# Swapping residues in an antibody against a PadR family regulator

The target is a putative PadR family transcriptional regulator from Actinomycetes.

Target sequence: MADQTWPGDWLRGPLVLAVMRILLDGPTYGYAIGTRLEEAGLGSIKGGTLYPLLSRLDASGLVVTQWEQGEGGPGRKYFELTPEGRADFAARSAQWCEFARLTTTFIGEAGS

Starting antibody Fv, numbered sequentially along each chain: VH: EVQLVESGGGLVQPGGSLRLSCAASGFTYTIDYVHWVRQAPGKGLEWVAAISRSRGTTYYADSVKGRFTISADTSKNTAYLQMNSLRAEDTAVYYCSRYIPDKHSLVWGQGTLVTVSS VL: DIQMTQSPSSLSASVGDRVTITCRASQDNVYSVAWYQQKPGKAPKLLIYSTDRLQSGVPSRFSGSRSGTDFTLTISSLQPEDFATYYCQQRDGLTYTFGQGTKVEIK

Modelled complex:
């Protein structure tokens, strides 16, 4: 299946963790983050969702951004996790994984 | 095509100094991170230092802190490694490398040999 | 600090053999690695990035995977040109850690 259709309400919580997980591989550009999210099966995440999320992470001190001027073209931003962002990811991803495990078990009992 | 050329290696006595250069060409876009990695004869790869040229932030391996200084000249697209108080165990081929964000990967130069011997 | 321990340190194999090299992280906060091939007298060459992504121009017989803190490079059918030393590499922010290397010798 080339296209994903997850309910938007489902992505609201874990999307920030997925973005930070991608940035653990190193600094990169917003379009590359979008590509990685789609490859992970989280769907085609629009720039109108992704960039405000990155901006909030920057404002919170979890991500830093830099401008890079292109040769004969427009500049572009790249994003990097801060040490605080790496620590935040470790704590919150552990919490999320446990929550997801419990929720999946409980829901599966009801619907199975 | 992106190319990295290291220079400045040579023979030096213990306690001496050398300055390595890493000249880059062919870049269109890059994240501003430059790394130095060394390899002693017959040994593995050892990360040495990194700089973010745009932020001016520098990082060093414990084995070189206080003796080596990484720097960059953005106007020349060149990075440097100033090596002071050299020791025999600093003998190695020194590689310059740059991070490529699209692939989370490094581009490597050919290396320059530093020999520290009395 | 994070250490990356490669095993084996060396191995000898025949053309056509399946070869597996493991790199174990000392901590569970290593999420991905890169794999490099280095031939004598040459700079390292990237094979695999982000644990399992093949670099452009690298033969499909190379693959990477992860299980917990163990990262694995596999060569499905060893070729004569695969004689080399292999290194894993992880990053922690702007610092890097390399494994000790695995020398692959062709019988």
């Amino acid at each position: 299946m080339a296209d994903q259709t997850w309910p938007g309400d489902w992505l609201r919580g874990p999307l920030v963790l997925a973005v930070m997980r991608i940035l653990l591989d190193g600094p990169t550009y917003g379009y590359a983050i979008g590509t990685r999210l789609e490859e992970a099966g989280l769907g085609s995440i629009k720039g109108g969702t992704l960039y405000p999320l990155l901006s909030r992470l920057d404002a919170s001190g979890l991500v830093v951004t830099q401008w890079e001027q292109g040769e004969g073209g427009p500049g572009r931003k790249y994003f990097e996790l801060t040490p605080e962002g790496r620590a935040d990811f470790a704590a919150r991803s552990a919490q999320w994984c446990e929550f997801a495990r419990l929720t999946t078990t409980f829901i599966g009992e009801a619907g199975s | 095509e992106v190319q990295l050329v290291e220079s400045g290696g040579g023979l030096v006595q213990p306690g001496g100094s050398l300055r390595l250069s890493c000249a880059a060409s062919g870049f269109t876009y890059t994240i501003d991170y430059v790394h130095w990695v060394r390899q002693a004869p017959g040994k593995g790869l050892e990360w040495v230092a990194a700089i973010s040229r745009s932020r001016g932030t520098t990082y060093y391996a414990d084995s070189v802190k206080g003796r080596f200084t990484i720097s960059a000249d953005t106007s020349k697209n060149t990075a440097y490694l100033q090596m002071n108080s050299l020791r025999a165990e600093d003998t190695a081929v020194y590689y310059c490398s740059r991070y490529i964000p699209d692939k989370h990967s490094l581009v490597w130069g050919q290396g320059t040999l530093v020999t520290v011997s009395s | 600090d994070i250490q990356m321990t490669q095993s084996p340190s060396s191995l000898s194999a025949s053309v056509g053999d399946r070869v597996t090299i493991t790199c174990r992280a000392s901590q569970d906060n290593v999420y991905s690695v890169a794999w490099y091939q280095q031939k004598p007298g040459k700079a390292p060459k990237l094979l695999i990035y982000s644990t399992d992504r093949l670099q452009s121009g690298v033969p499909s017989r190379f693959s990477g995977s992860r299980s917990g803190t163990d990262f694995t490079l596999t060569i499905s059918s060893l070729q004569p040109e695969d004689f080399a030393t292999y290194y894993c590499q992880q990053r922690d922010g702007l610092t890097y850690t390399f494994g000790q290397g695995t020398k692959v010798e062709i019988k």

All structures and binding outcomes here come from a structure prediction model and have not been measured.

## Design 1

Heavy Y29 lies against target E68, Q69, G70 and R76, and heavy D32 grazes target Y78. Heavy Y33 and D102 hydrogen-bond to target E80 and Y31, respectively. What does heavy Y29->E/D32->F/Y33->R/D102->M do?

Result: The modelled interface deteriorates sharply, and the start remains the running best. No reliable pose emerges, though losing two contacting tyrosines may contribute.

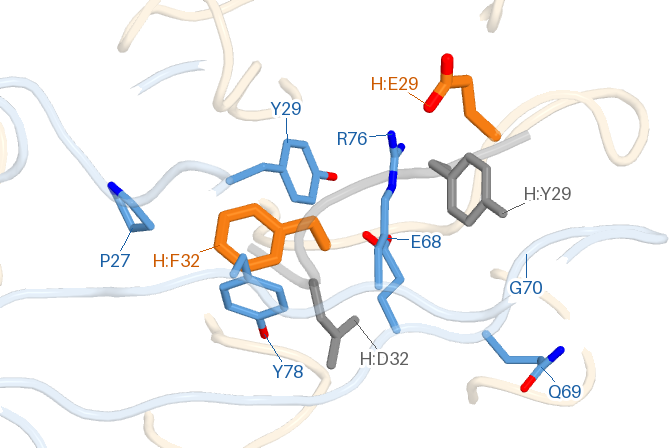
Heavy Y29->E/D32->F is overlaid on the earlier pose near target E68, R76 and Y78, with old side chains gray, new ones orange and target residues blue. The close-ups each come from a single predicted structure, whose polar contacts are dashed; the text counts only contacts that most of the models share.

## Design 2

Heavy D32 only brushes target Y78. How does heavy D32->E, the same charge on a longer side chain, fare?

Result: The swap is computed to be unfavorable. The glutamate reaches target Q66, but heavy Y29 loses its packing against target G70 and R76, suggesting a disturbed CDR-H1 loop.

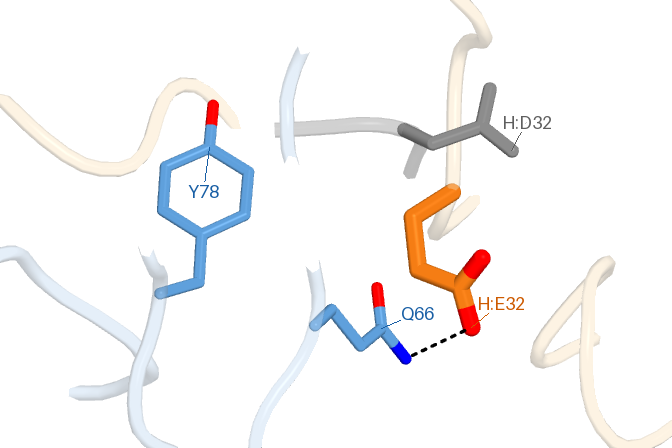
Heavy D32->E is shown with target Q66 and Y78.

## Design 3

Heavy P101 and D102 rest on target Y29, light S32 hydrogen-bonds to target D25, and light L94 skims target E80. What follows from heavy P101->Y/D102->P with light S32->N/L94->S?

Result: This design is far less likely to bind, by the model, and its placement is uncertain. Moving a proline may reshape CDR-H3, but no swap is isolated.

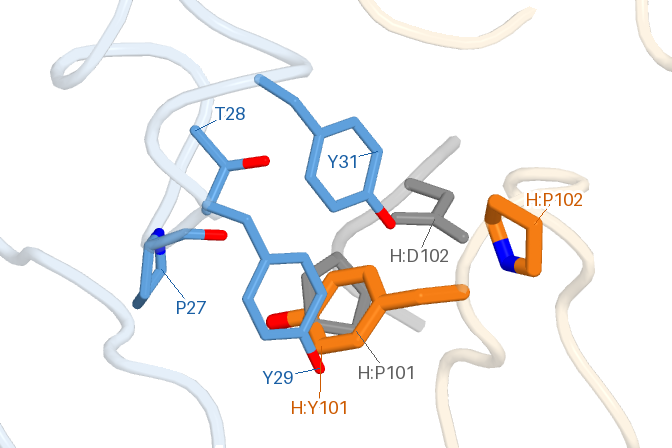
Heavy P101->Y/D102->P is overlaid on the earlier pose near target Y29 and Y31.

## Design 4

Heavy F27 grazes target E71. Heavy Y33 packs against target P27 and Y78 and hydrogen-bonds to target E80, while heavy D102 bonds to target Y31. What about heavy F27->L/Y33->H/D102->N?

Result: The modelled interface deteriorates. Heavy L27 still grazes target E71, but heavy H33 keeps only target P27, and heavy N102 only target Y29. The lost hydrogen bonds and reduced ring packing are plausible causes.

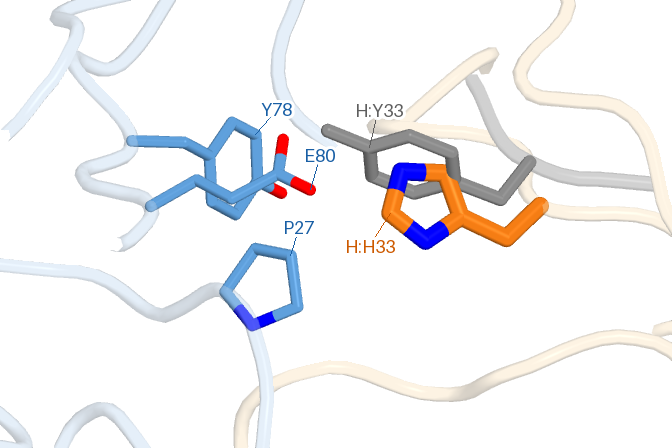
Heavy Y33->H appears beside target P27, Y78 and E80.

## Design 5

Heavy H104 contacts target D25 and T28, and light Y31 sits against target R21, L24 and F89. Light S50 brushes target D25 and R36, while light R91 meets target G26. How does heavy H104->N with light Y31->Q/S50->R/R91->S fare?

Result: The set is computed to be strongly unfavorable, with no dependable pose. Removing the light Y31 ring from a partly nonpolar patch may be costly, as may placing arginine near target R36.

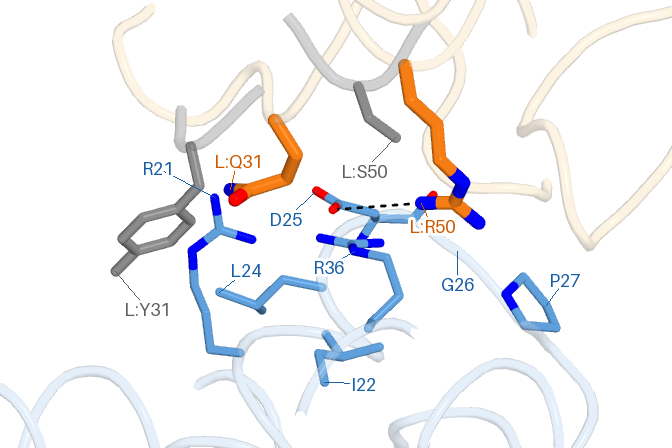
Light Y31->Q/S50->R is shown with target R21, L24, D25 and R36.

## Design 6

Heavy Y99 covers target G26 and P27, hydrogen-bonding to the latter's backbone. Light D92 forms a salt bridge with target R86, which light G93 grazes. What does heavy Y99->L with light D92->Y/G93->S do?

Result: Binding becomes much less likely, by the model, which cannot place the antibody confidently. Leucine lacks tyrosine's flat ring and hydroxyl, one possible cause among the three swaps.

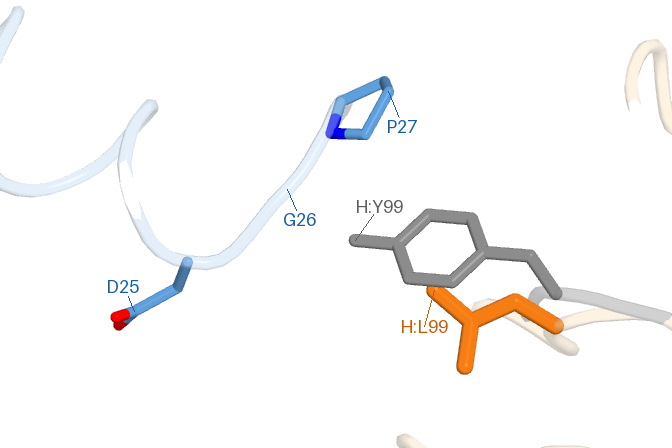
Heavy Y99->L is overlaid on the earlier pose near target D25, G26 and P27.

## Design 7

Heavy Y99 and H104 together cover target D25 through T28. Heavy V34 makes no lasting contact, and light G93 skims target R86. What comes of heavy V34->M/Y99->F/H104->G with light G93->D?

Result: The modelled interface deteriorates greatly, leaving no trustworthy pose. Both heavy Y99 and H104 lose groups able to hydrogen-bond to the target's backbone, which may contribute.

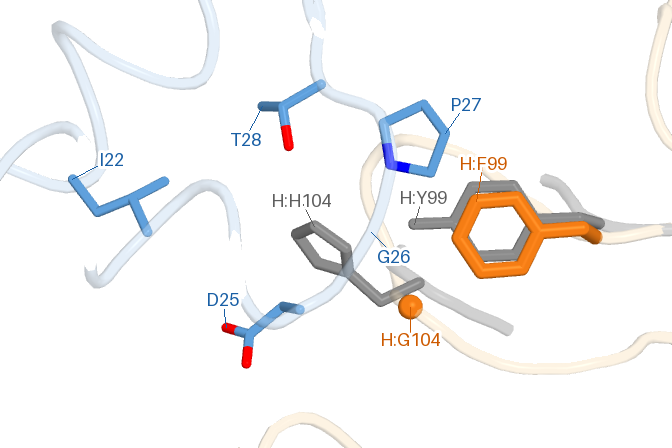
Heavy Y99->F/H104->G appears with target D25, G26, P27 and T28.

## Design 8

Heavy Y33 engages target P27, Y78 and E80. Light R53 pairs with target E39, and light D92 with target R86, which light G93 brushes. How does heavy Y33->L with light R53->I/D92->N/G93->F turn out?

Result: It is computed to be highly unfavorable, and the pose is unresolved. Giving up an aromatic contact and two salt bridges together is probably too much.

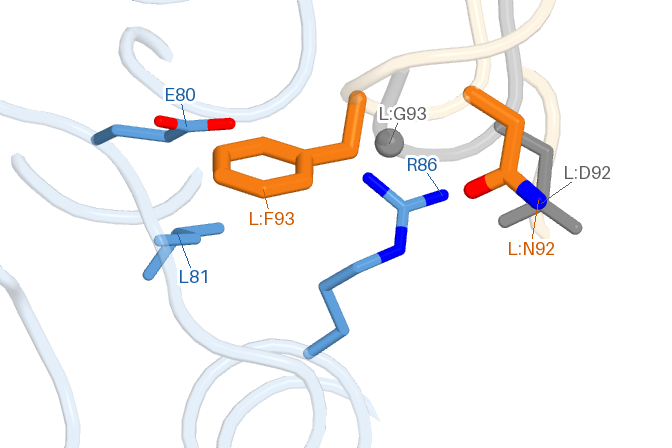
Light D92->N/G93->F is overlaid on the earlier pose near target E80, L81 and R86.

## Design 9

Heavy Y29 lies along target E68 through G70 and R76. Light Y49 has no stable contact, and light G93 hardly reaches target R86. What does heavy Y29->N with light Y49->W/G93->Y do?

Result: The modelled interface improves, making this the running best. In a shifted pose, light W49 packs against target R36 and light Y93 against target T82, P83 and R86, while heavy N29 sits free. Aromatic faces suit arginine and proline, so the added packing may outweigh the loss of bonds from heavy Y33 and R55 to target E80.

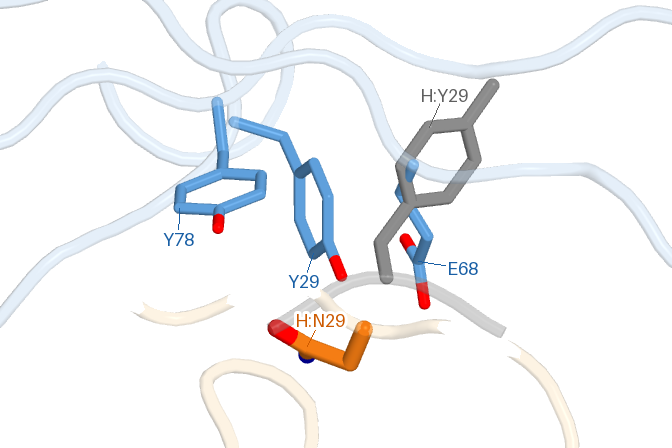
Heavy Y29->N is shown near target Y29, E68 and Y78, with the old binder overlaid on the new pose.

## Design 10

Heavy N29 is now free, light D92 pairs with target R86, and light Y93 covers target T82, P83 and R86. What happens with heavy N29->Y and light D92->Y/Y93->G, which include two reversions?

Result: The modelled interface is about as good, and design 9 stays the running best. The restored residues make only glancing contacts, while light Y92 packs against target R86 and may compensate for the lost ring. Both designs share light W49, which hints at its value without proving it.

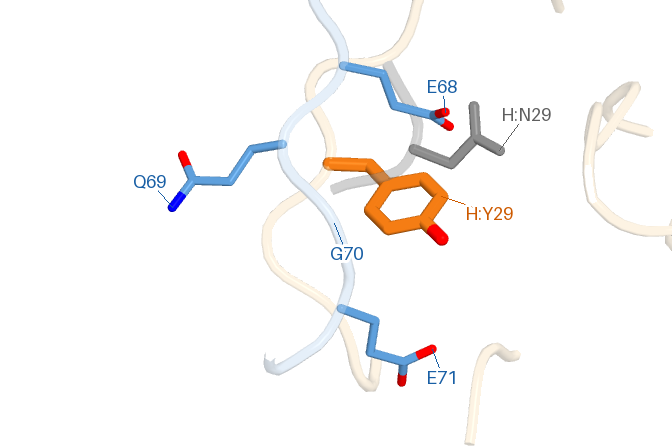
Heavy N29->Y is shown along target E68 through E71, with the old binder overlaid on the new pose.

## Design 11

Heavy S54, in CDR-H2, has no steady partner on the target. Does removing its hydroxyl with heavy S54->A matter?

Result: The swap is computed to be favorable and joins the running best. Alanine just brushes target Q66, and heavy Y33 regains its hydrogen bond to target E80, although heavy T30 and light L94 lose contacts. The benefit may be indirect, since the local contact explains little.

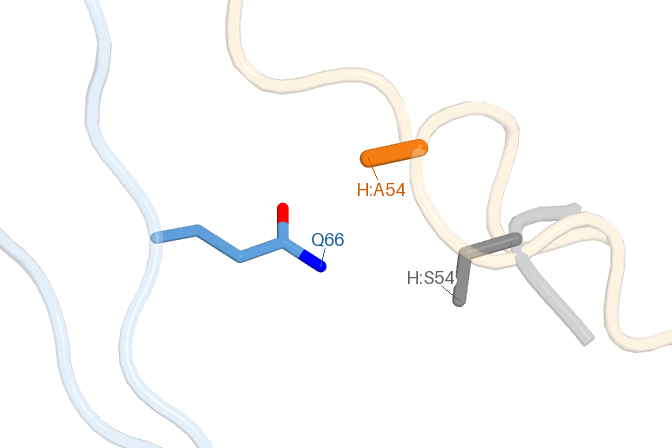
Heavy S54->A is shown beside target Q66.

## Design 12

Heavy I31 rests on target Y78, and heavy Y33 on target P27 and E80. Heavy D102 now pairs with target R76, and light S50 hydrogen-bonds to target D25 and R36. What about heavy I31->W/Y33->S/D102->E with light S50->L?

Result: The design is much less likely to bind, by the model. Heavy W31 only grazes target Y78, heavy S33 loses contact, and heavy E102 meets target Y29 with no salt bridge. Light L50 keeps its neighbors but not the hydrogen bonds. These losses probably add up.

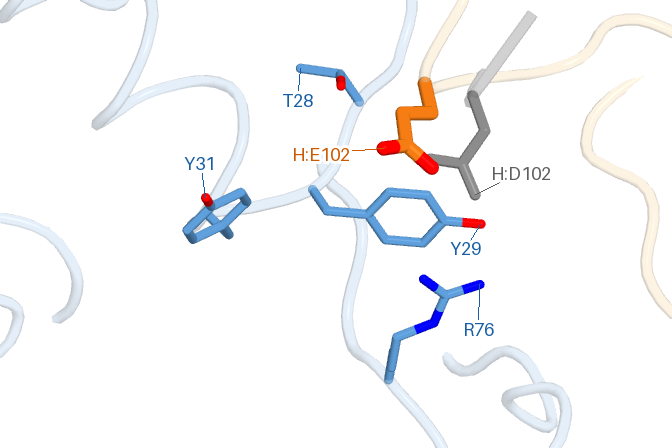
Heavy D102->E appears with target Y29, Y31 and R76.

## Design 13

Heavy P101 touches target P27 and Y29, light Y31 lies against target R21, L24 and F89, and light D92 pairs with target R86. What does heavy P101->Y with light Y31->S/D92->S do?

Result: The modelled interface deteriorates severely, and no convincing pose remains. The serines may leave contacts unfilled, while replacing proline may loosen CDR-H3.

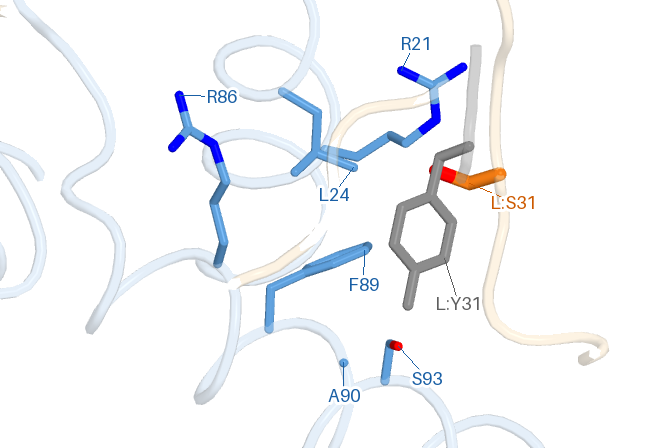
Light Y31->S is shown with target R21, L24 and F89.

## Design 14

Heavy T30 grazes target E68, heavy D32 brushes target Q66 and Y78, and heavy H104 now lacks a steady contact. Light R53 pairs with target E39 but sits near the like-charged target R36. How does heavy T30->K/D32->E/H104->F with light R53->H fare?

Result: This design is more likely to bind, by the model, and becomes the running best. Heavy K30 forms a salt bridge with target E71 and a backbone hydrogen bond with target Q69. Heavy E32 meets target E68, heavy F104 packs against target I22, D25, T28 and R36, and light H53 only skims target R36 and E39.

Charge pairing, added packing and reduced repulsion could each help. Heavy D32->E, unfavorable alone in design 2, may suit its new neighbors or simply be outweighed.

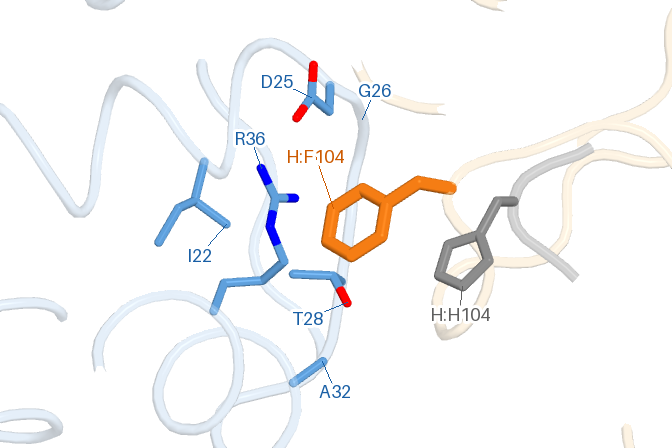
Heavy H104->F appears among target I22, D25, T28 and R36.

## Design 15

Heavy R53 makes only glancing contact with target Q69. What does reversing its charge with heavy R53->D do?

Result: The modelled interface is essentially unchanged, so the running best stands. Aspartate finds no steady partner, suggesting that this position contributes little.

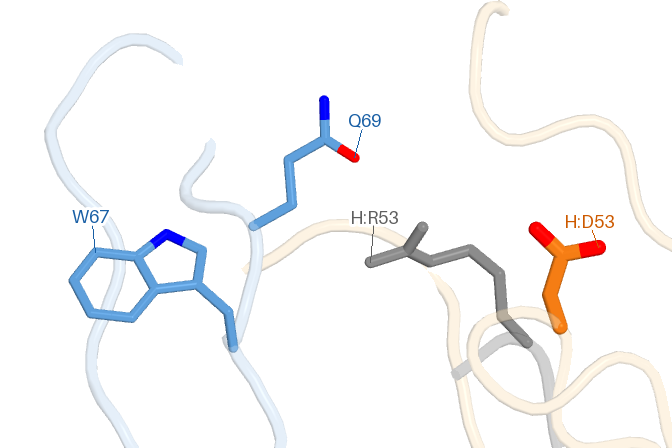
Heavy R53->D is shown with target W67 and Q69.

## Design 16

Heavy F27 skims target E71, heavy N29 hydrogen-bonds to target E68, heavy Y99 covers target G26 and P27, and light D92 pairs with target R86. What follows from heavy F27->Y/N29->K/Y99->I with light D92->Y?

Result: The combination is computed to be very unfavorable. Heavy K29 brings positive charge near target R76, heavy I99 keeps only packing against target P27, and heavy K30 loses target Q69 and E71. These seem likelier causes than light Y92, which rests on target R86 as in design 10.

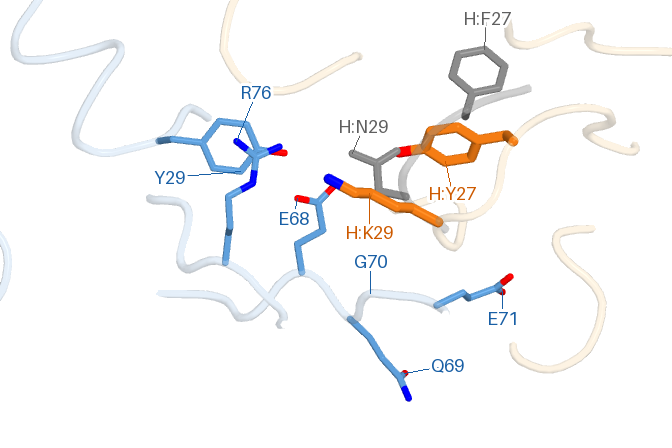
Heavy F27->Y/N29->K appears with target E68, Q69, E71 and R76.

## Design 17

Heavy D102 lies against target Y29 and hydrogen-bonds to target Y31. How does the nonpolar swap heavy D102->M fare?

Result: Binding is less likely, by the model. Methionine packs against both tyrosines, but the hydrogen bond disappears, as does the salt bridge from heavy K30 to target E71. Extra packing apparently cannot replace these polar contacts.

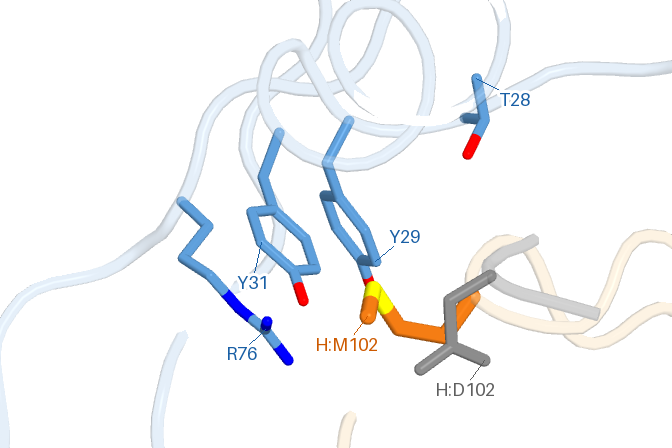
Heavy D102->M is shown beside target Y29 and Y31.

## Design 18

Heavy Y33 packs against target P27 and Y78 and hydrogen-bonds to target Y78 and E80. What does heavy Y33->L do alone?

Result: The modelled interface deteriorates. Leucine holds none of these contacts, probably because it is shorter and lacks both ring and hydroxyl.

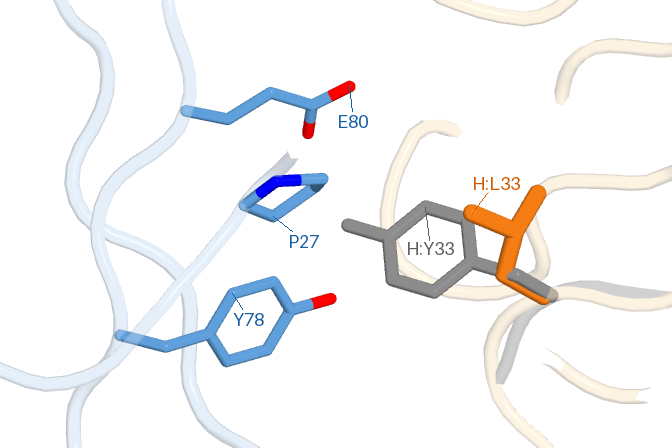
Heavy Y33->L appears with target P27, Y78 and E80.

## What does this target want from a binder?

Design 14 is the best overall, with a confidently predicted interface, and is far more likely to bind than the start, by the model. It carries heavy Y29->N/T30->K/D32->E/S54->A/H104->F and light Y49->W/R53->H/G93->Y.

Final sequence: VH: EVQLVESGGGLVQPGGSLRLSCAASGFTNKIEYVHWVRQAPGKGLEWVAAISRARGTTYYADSVKGRFTISADTSKNTAYLQMNSLRAEDTAVYYCSRYIPDKFSLVWGQGTLVTVSS VL: DIQMTQSPSSLSASVGDRVTITCRASQDNVYSVAWYQQKPGKAPKLLIWSTDHLQSGVPSRFSGSRSGTDFTLTISSLQPEDFATYYCQQRDYLTYTFGQGTKVEIK

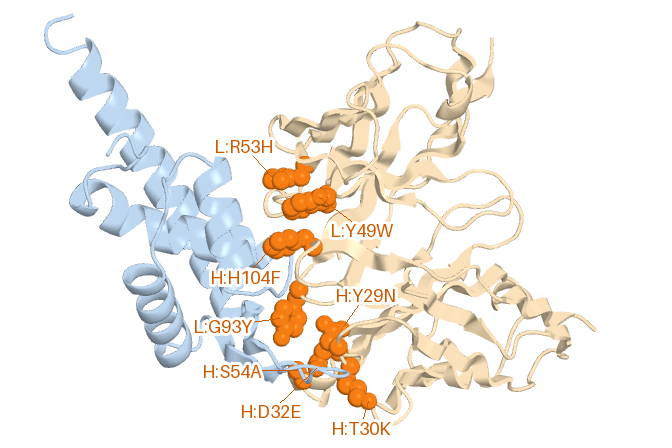
The final complex shows the target in pale blue, the binder in pale orange and side chains that differ from the start as orange spheres.

The predictions favor aromatic side chains around target D25 through T28: tyrosines at heavy 33 and 99, which also hydrogen-bond, and phenylalanine at heavy 104. Beside them, heavy P101 and D102 rest on target Y29, with the aspartate bonding to target Y31. Single swaps support heavy Y33, D102 and the small A54, while the other preferences rest on grouped swaps and modelled contacts.

Further out, the predictions favor polar partners, heavy N29 and K30, for the acidic target E68 and E71. They place rings at light 31, 49 and 93 against target F89, R36 and P83, respectively, and small hydrogen-bonding serines at light 32 and 50 beside target D25. Light D92 pairs with target R86, though tyrosine is tolerated there in one combination.

The predictions argue against shrinking the tyrosines at heavy 33, heavy 99 or light 31, and against trading the heavy D102 hydrogen bond for nonpolar bulk. More tentatively, they disfavor replacing heavy P101 or adding positive charge near target R36 and R76.